# A nanobody against a bacterial DUF2171 domain

The target was a bacterial protein containing a DUF2171 domain, and the sequence used may represent only one domain of it.

Target sequence: MFDPSHVEIGDQTYLEEGGDPFGAVRGVRGEALVVWIQNAGDFEVPFGAVRSAHDHKVVLDPDRIDDALRDAIAHAEDALLSPREEIE

The site combined a surface of beta strands with neighbouring loops, offering hydrophobic side chains, polar groups and exposed backbone. The binder was a nanobody, with binding loops CDR1, CDR2 and CDR3, numbered here sequentially rather than by an antibody scheme.

Starting nanobody: EVQLQASGGGLVQAGGSLRLSCAASGRTSGDNPSAWFRQAPGKEREFVTAISASGGSTSYTDSVKGRFTISRDNAKNTVYLEMNSLKPEDTAVYYCATRVLVIDYEGLVFELKVYWGQGTQVTVSS

Backbone model:
């Protein structure tokens, strides 16, 4: 069973180790993490979708997240260091 | 607040090599993904290469694949770009960029903010 006491506000979230973070933990609500994703808002991620949580990183299981979260993550990966980031 | 200092540019003949550095200073809350962009005179800034926060993943624009290598040394908070087999078409100002999570804890406001270096000129003569 996942232990949410090992997760802190600001811990970044990933779909795979060694990748870029797509969001960050904002808190815990009931039996879910609240995960913030830029330009998409907050998502409740059930504890069962957490693959690992250590060293201020939370890795999710891509097979256990819903389609809305999956879509939000895909758009977030475009957000930082793609051609679209040249607007600033 | 994060500041990025890009360095290592210069004038080099075609076929030559250069190594650019991007040193980060200021507050960061961990390893952050980073990238290099470049802008030639009269053109829009374009993506060159990116590296994940851990360094485990990299990507490159097609025109530099096999010639450029991005790397990082997290102990020094520095990202590098090794440029080999340089061509006149590589002439540009090279900018490094880093994405940092910024949190205002008072209102729990989260923002992914991109910081840019000042740029370093690379000139490749024929």
């Amino acid at each position: 069973m996942f232990d949410p006491s090992h997760v802190e506000i600001g811990d970044q979230t990933y779909l795979e180790e060694g990748g870029d973070p797509f969001g960050a933990v904002r808190g815990v609500r009931g039996e879910a993490l609240v995960v913030w994703i830029q330009n998409a808002g907050d998502f409740e991620v059930p504890f069962g979708a957490v693959r690992s949580a250590h060293d201020h990183k939370v890795v999710l299981d891509p097979d256990r997240i819903d389609d809305a979260l999956r879509d939000a993550i895909a758009h977030a990966e475009d957000a930082l260091l793609s051609p679209r980031e040249e607007i600033e | 607040e994060v500041q990025l200092q890009a360095s290592g540019g210069g004038l080099v003949q075609a076929g030559g090599s250069l190594r650019l550095s991007c040193a980060a200073s200021g507050r960061t809350s961990g390893d952050n993904p980073s990238a290099w962009f470049r802008q030639a005179p009269g053109k829009e800034r374009e993506f060159v290469t990116a590296i994940s926060a851990s360094g485990g993943s990299t990507s490159y624009t097609d025109s530099v694949k096999g010639r450029f290598t991005i790397s990082r040394d997290n102990a020094k908070n520095t990202v590098y770009l090794e440029m080999n087999s340089l061509k006149p078409e590589d002439t540009a100002v090279y900018y490094c960029a880093t994405r940092v999570l910024v949190i205002d804890y008072e209102g729990l406001v989260f923002e992914l903010k991109v910081y840019w270096g000042q740029g370093t000129q690379v000139t490749v003569s024929s």

At the start, CDR1 lay against the target's D20, P21 and L80, and CDR2 met its G18 and G19. CDR3 stretched from target I9 across W36 to L80, while the framework touched target L81. All structures and binding effects here were computed, not measured, and may be mistaken. Each mutant carried one binder edit and was compared with the reference, the best design up to that point.

## CDR2 and CDR1 near the target's K57

The first mutant changed S to W at position 54, in CDR2. The prediction was enhanced binding, and this mutant became the reference. The serine had only grazed target G18. The tryptophan packed against the target's Y14, E17, G18, K57 and V59, and its backbone hydrogen-bonded to that of target G19. Elsewhere, binder F47 gained contact with target S82, and binder V114 with target L81. A broad indole ring can cover both aromatic and aliphatic surfaces, so it probably made use of a patch that serine was too small to reach.

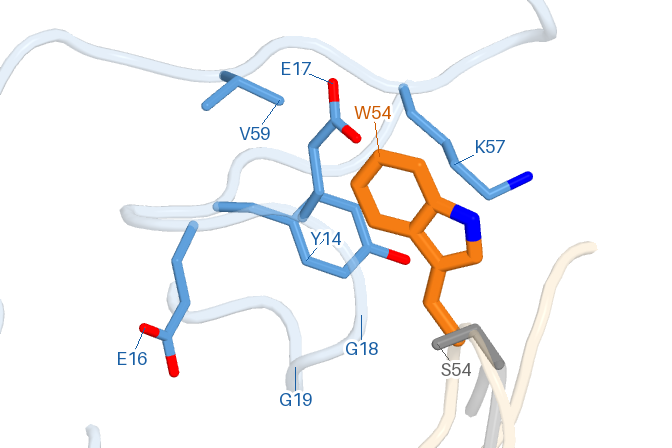
S to W at position 54 near target Y14, E17, G18, K57 and V59, with the old side chain gray, the new one orange and target residues blue. Throughout, dashed lines are the polar contacts of just the one model drawn; some don't hold up in repeat predictions, and the text doesn't count them.

Under D to W at position 31, in CDR1, predicted affinity fell sharply. The aspartate had formed a salt bridge with target K57, and its backbone had hydrogen-bonded to target Q12. Tryptophan kept only packing against K57. CDR2 suffered too: binder W54 lost its bond to target G19 and its contact with V59, and binder S57 lost a hydrogen bond to the target's G18 backbone. Bulk was apparently no substitute for a negative charge beside the lysine.

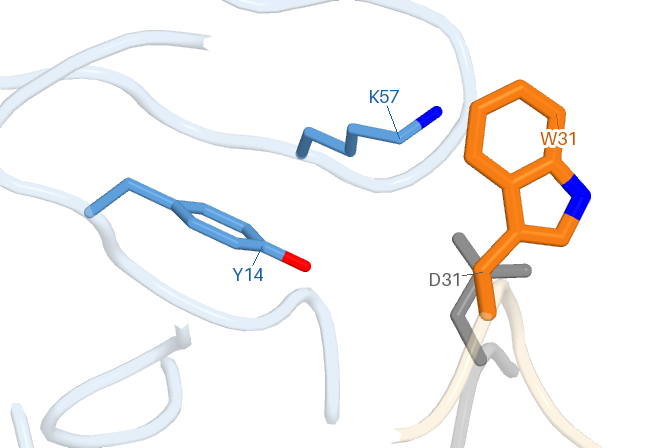
D to W at position 31, with target Y14 and K57.

Versus the reference, the mutant with W to Y at position 54 was predicted to be the weaker binder. Tyrosine retained the backbone bond to target G19 and packing on Y14, E17 and K57, but not the contacts with G18 and V59. Binder R99 picked up contact with target L80. The smaller ring seemed to cover too little of the patch, and tryptophan stayed.

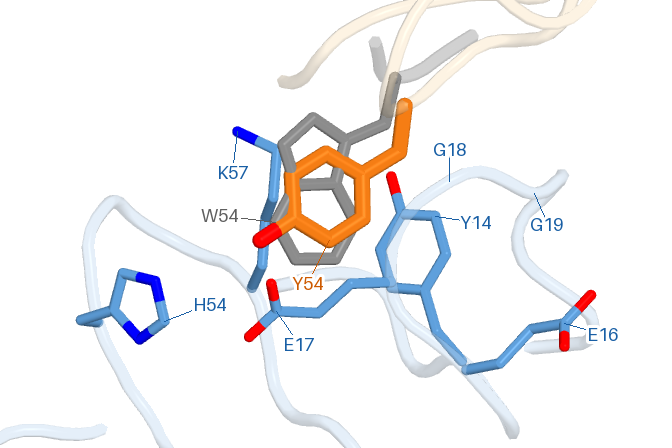
W to Y at position 54, with the target's Y14, E17, G18, G19 and K57.

Next came D to N at position 31, and the computed call was greatly reduced binding. Asparagine is nearly the size of aspartate but uncharged, and it held no lasting contact with the target. Binder W54 and S57 again lost their hydrogen bonds to target G19 and G18. Binder A35 also left target L81, although binder P33 gained contact with target P21. With both a bulky and a similarly sized replacement faring badly, the charge of D31 was the likely requirement, perhaps also steadying CDR2.

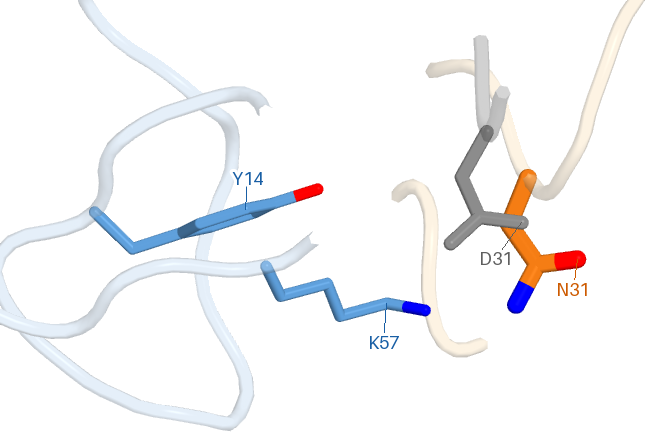
D to N at position 31, with target Y14 and K57.

## CDR3 near the target's W36, and CDR2 at its G18 loop

With E to M at position 111, in CDR3, predicted affinity held steady. Both glutamate and methionine merely brushed the target's W36 and Q38. Packing by binder F47, L108 and V114 thinned, without a clear effect on the outcome. This side chain seemed too peripheral for its charge to matter, and the edit was not kept.

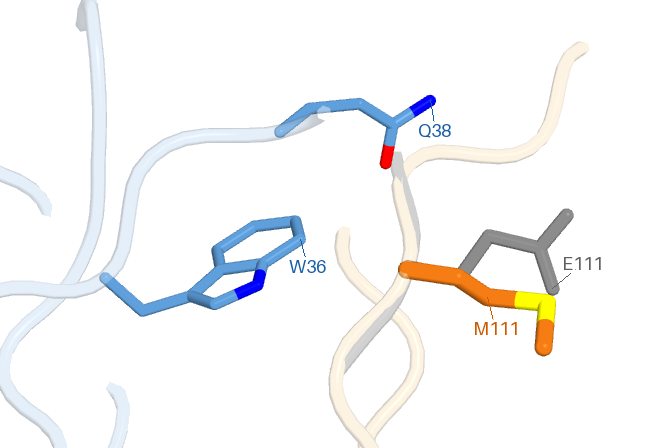
E to M at position 111, with target W36 and Q38.

Compared with the reference, S to G at position 52, in CDR2, gave a weaker binder in the prediction. Serine had hydrogen-bonded to the backbone of target G18 and rested against G19, whereas glycine only skimmed target D20. The backbone bonds from binder D31 to target Q12 and from binder W54 to target G19 also disappeared, amid smaller packing changes. A glycine-rich target loop exposes its backbone, and the small serine hydroxyl probably suited it while helping to position nearby residues.

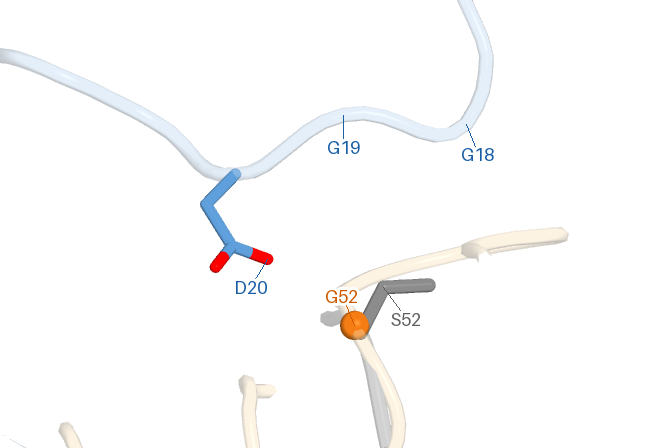
S to G at position 52, with target G18, G19 and D20.

Another mutant carried V to E at position 109, in CDR3, and the predicted call was essentially no change in binding. Neither residue made a stable target contact, which probably explained why a new charge was tolerated. Binder R99 gained some packing while binder F47 and L101 lost some, and the reference stood.

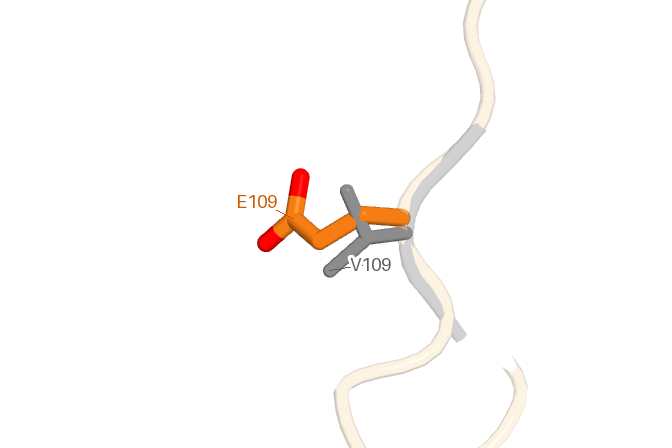
V to E at position 109, with no target residue near enough to be drawn.

Under L to Y at position 112, also in CDR3, predicted affinity rose, and the edit was carried forward. Leucine had packed on the target's W36 and Q38, with a hydrogen bond from its backbone to Q38. Tyrosine preserved all of this, extended the packing to target F22 and G23, and hydrogen-bonded to target Q12 and the G23 backbone. Its ring could do the leucine's hydrophobic work while its hydroxyl reached polar partners, a plausible source of the gain.

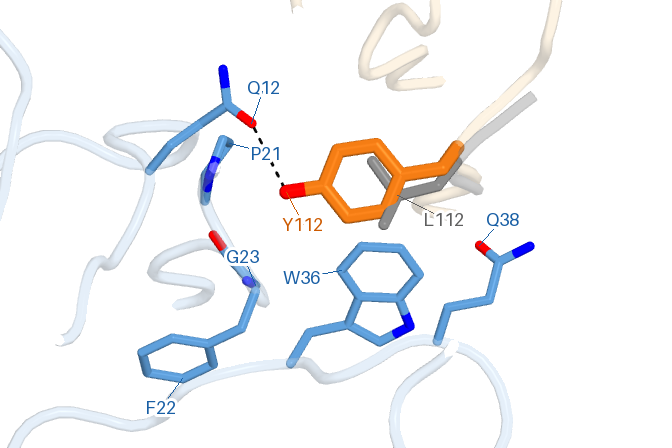
L to Y at position 112, with target Q12, F22, G23, W36 and Q38.

## CDR1 and CDR3 between the target's L81 loop and its strands

Against this new reference, the mutant with S to Y at position 34, in CDR1, was predicted to bind about equally well. Like the serine, the tyrosine scarcely met target L81. The added ring found nothing substantial to pack against, and the edit was set aside.

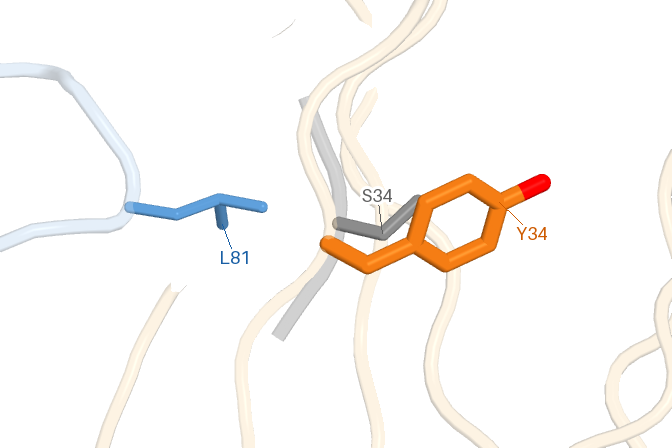
S to Y at position 34, with target L81.

For R to M at position 99, in CDR3, the prediction was a large loss of binding. Arginine had hydrogen-bonded to the backbone of target P21 and packed on target L81. Methionine contacted only target L80, and the nanobody shifted on the target. Methionine offers a long nonpolar chain but lacks arginine's charged, hydrogen-bonding tip. That tip may have helped to set the binding orientation, though the shift made it hard to blame any one contact.

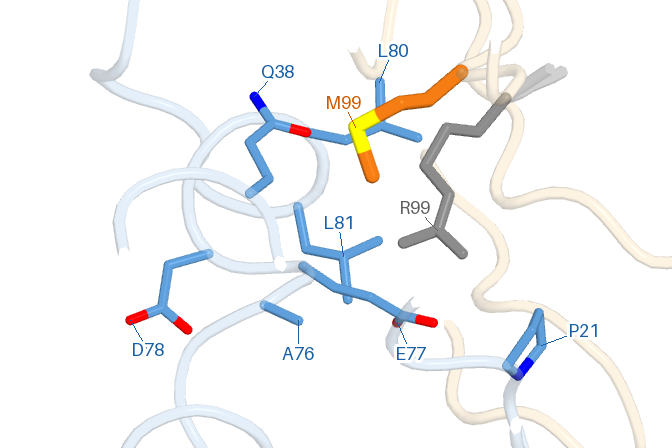
R to M at position 99, with target P21, L80 and L81.

With F to G at position 110, in CDR3, predicted affinity dropped steeply. Phenylalanine had lain across the target's I9, A24, V25, R26 and W36, and glycine left only a faint touch on W36. The nanobody shifted, and the backbone of binder L108 lost its hydrogen bond to target R26. The ring probably anchored CDR3 on this largely hydrophobic surface, and glycine's flexibility may have added to the cost.

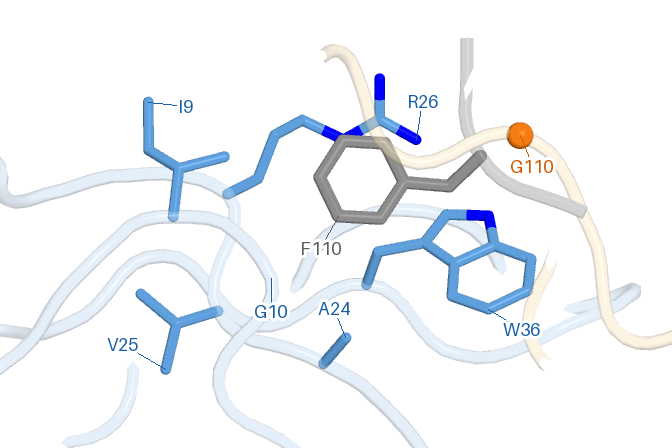
F to G at position 110, with target I9, A24, V25, R26 and W36.

Versus the reference, L to I at position 101, in CDR3, gave a binder of about equal predicted strength. Isoleucine kept leucine's packing on target Q12 and W36 but gave up G10 and A24, while binder Y105 gained contact with target I9. Either branched hydrophobic side chain seemed adequate, and leucine was retained.

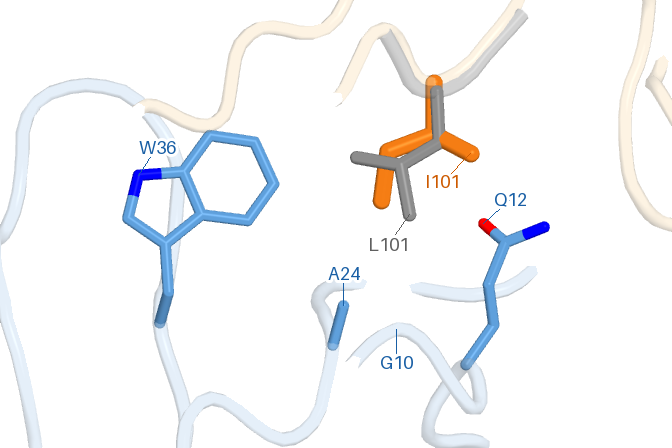
L to I at position 101, with target G10, Q12, A24 and W36.

The next edit was P to Q at position 33, in CDR1. It was predicted to enhance binding, and the mutant became the reference. In the previous reference, proline had packed only on target D20. Glutamine kept that contact, added packing on target L80 and L81, and hydrogen-bonded to the L81 backbone and to S82. Its length and amide group probably let it engage this loop as proline could not.

The gain came although binder L101 left target G10 and A24, and binder R99 lost its bond to target P21. That bond was therefore dispensable in this setting, and may not have been the whole reason for arginine's advantage over methionine.

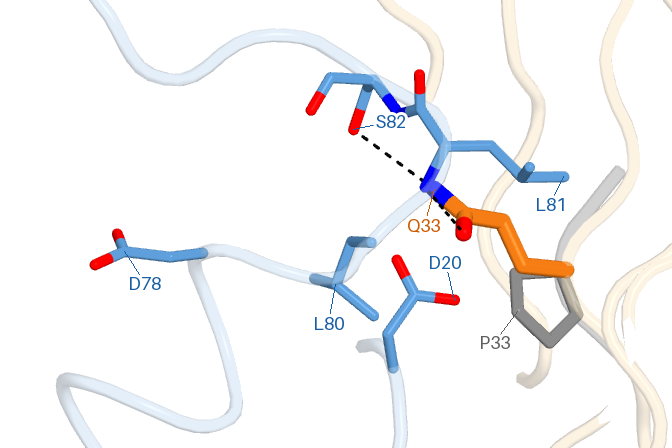
P to Q at position 33, with target D20, L80, L81 and S82.

## The CDR2 patch and the CDR3 edge by the target's I9

Under W to Y at position 54, now made in the reference carrying Q33 and Y112, predicted affinity fell a long way. Tyrosine packed only on target K57, losing Y14, E17, G18, V59 and the backbone bond to G19. The same edit had cost less earlier, when it preserved more of these contacts. The size of a penalty could thus depend on the rest of the binder, though the contacts did not reveal why tyrosine sat differently here.

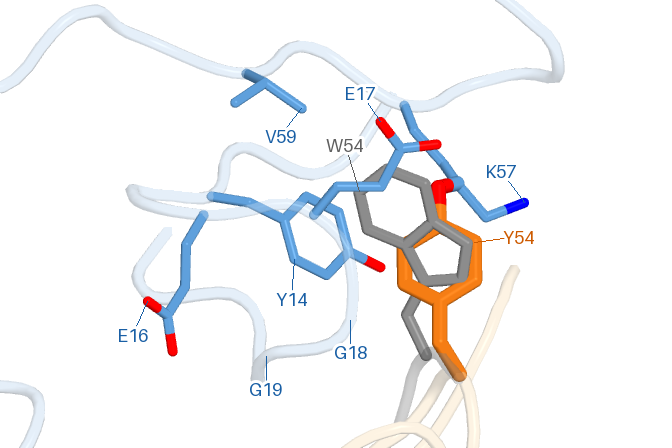
W to Y at position 54, with target Y14, E17, G18, G19, K57 and V59.

The mutant with Y to N at position 105, in CDR3, was modelled as about as good a binder as the reference. Tyrosine had been only marginally in touch with target I9, and asparagine had no persistent partner. Binder F47 and L101 gained packing while binder L108 and F110 lost a little. The ring apparently contributed little, and the reference was unchanged.

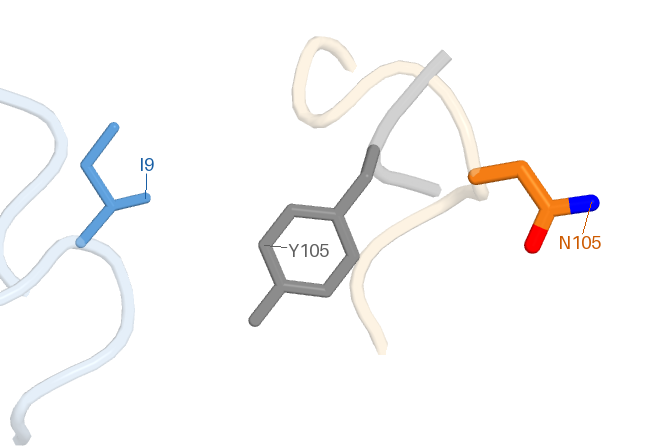
Y to N at position 105, with target I9.

For W to Q at position 54, the predicted call was reduced binding. Glutamine packed on target Y14, G18 and K57 and made a new hydrogen bond to K57, but lost E17, V59 and the backbone bond to G19. The polar contact seemed not to repay the loss of the broad ring. Of the residues tried here, only tryptophan packed on target V59.

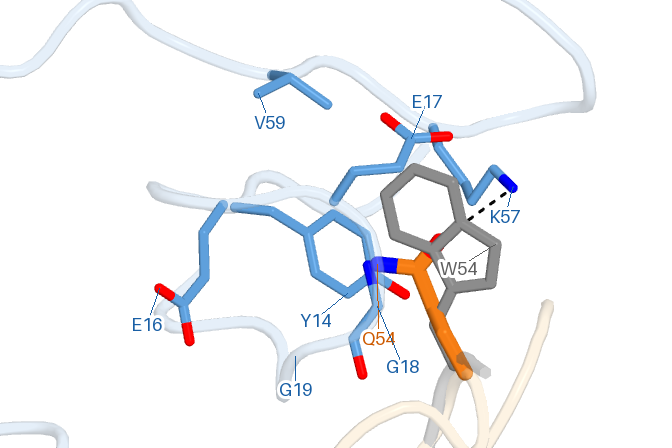
W to Q at position 54, with target Y14, E17, G18, G19, K57 and V59.

Under Y to L at position 105, predicted affinity stayed about level. Leucine did not maintain even the tyrosine's slight contact with target I9, and binder L108 lost packing on target R26. Aromatic, polar and aliphatic residues had all fared alike, suggesting a position at the margin of the interface. The edit was not adopted.

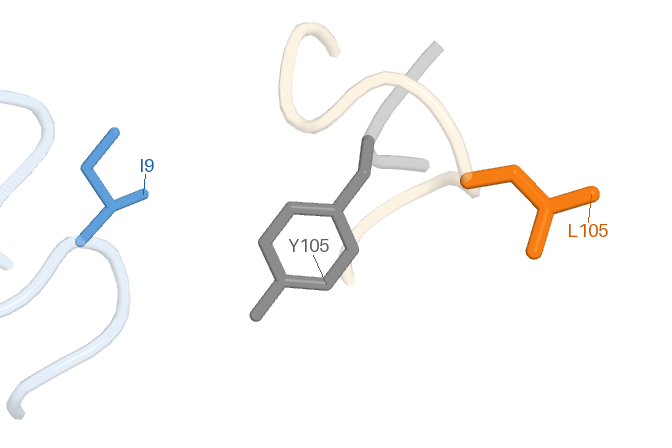
Y to L at position 105, with target I9.

## The whole interface

The best design combined S to W at position 54, L to Y at position 112 and P to Q at position 33. Its predicted binding was far better than that of the starting nanobody, and its interface was modelled with confidence.

Final nanobody: EVQLQASGGGLVQAGGSLRLSCAASGRTSGDNQSAWFRQAPGKEREFVTAISAWGGSTSYTDSVKGRFTISRDNAKNTVYLEMNSLKPEDTAVYYCATRVLVIDYEGLVFEYKVYWGQGTQVTVSS

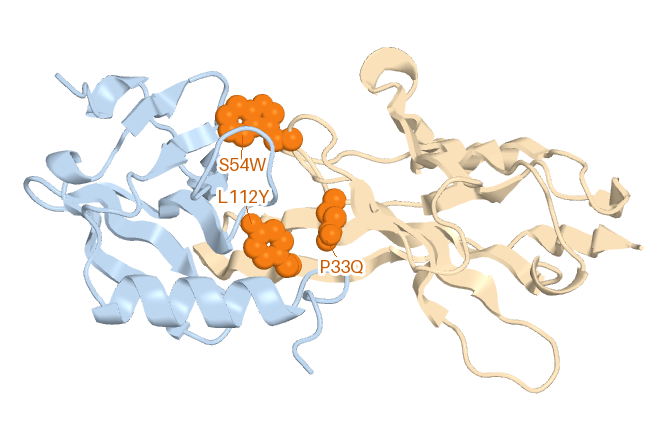
The final complex, with the target pale blue, the binder pale orange and the side chains that differ from the start as orange spheres.

The predictions favored large aromatic side chains where the target offered a surface to cover. Binder W54 spanned the patch around target Y14, K57 and V59, and binder F110 covered the one around target I9, A24 and W36. Binder Y112 combined packing on target W36 with hydrogen bonds to Q12 and the G23 backbone.

Around these, the predictions favored well-matched polar groups: a negative charge at binder position 31 for target K57, a small hydroxyl at 52 for the target's G18 backbone, and glutamine at 33 for the target's L80 to S82 loop. Arginine was preferred to methionine at binder position 99, while leucine and isoleucine both served at 101.

The edits to avoid, by these predictions, were removing the charge at binder positions 31 or 99, stripping the side chain at 52 or 110, and shrinking the tryptophan at 54. The substitutions tried at 34, 105, 109 and 111, where side chains hardly met the target, made little predicted difference.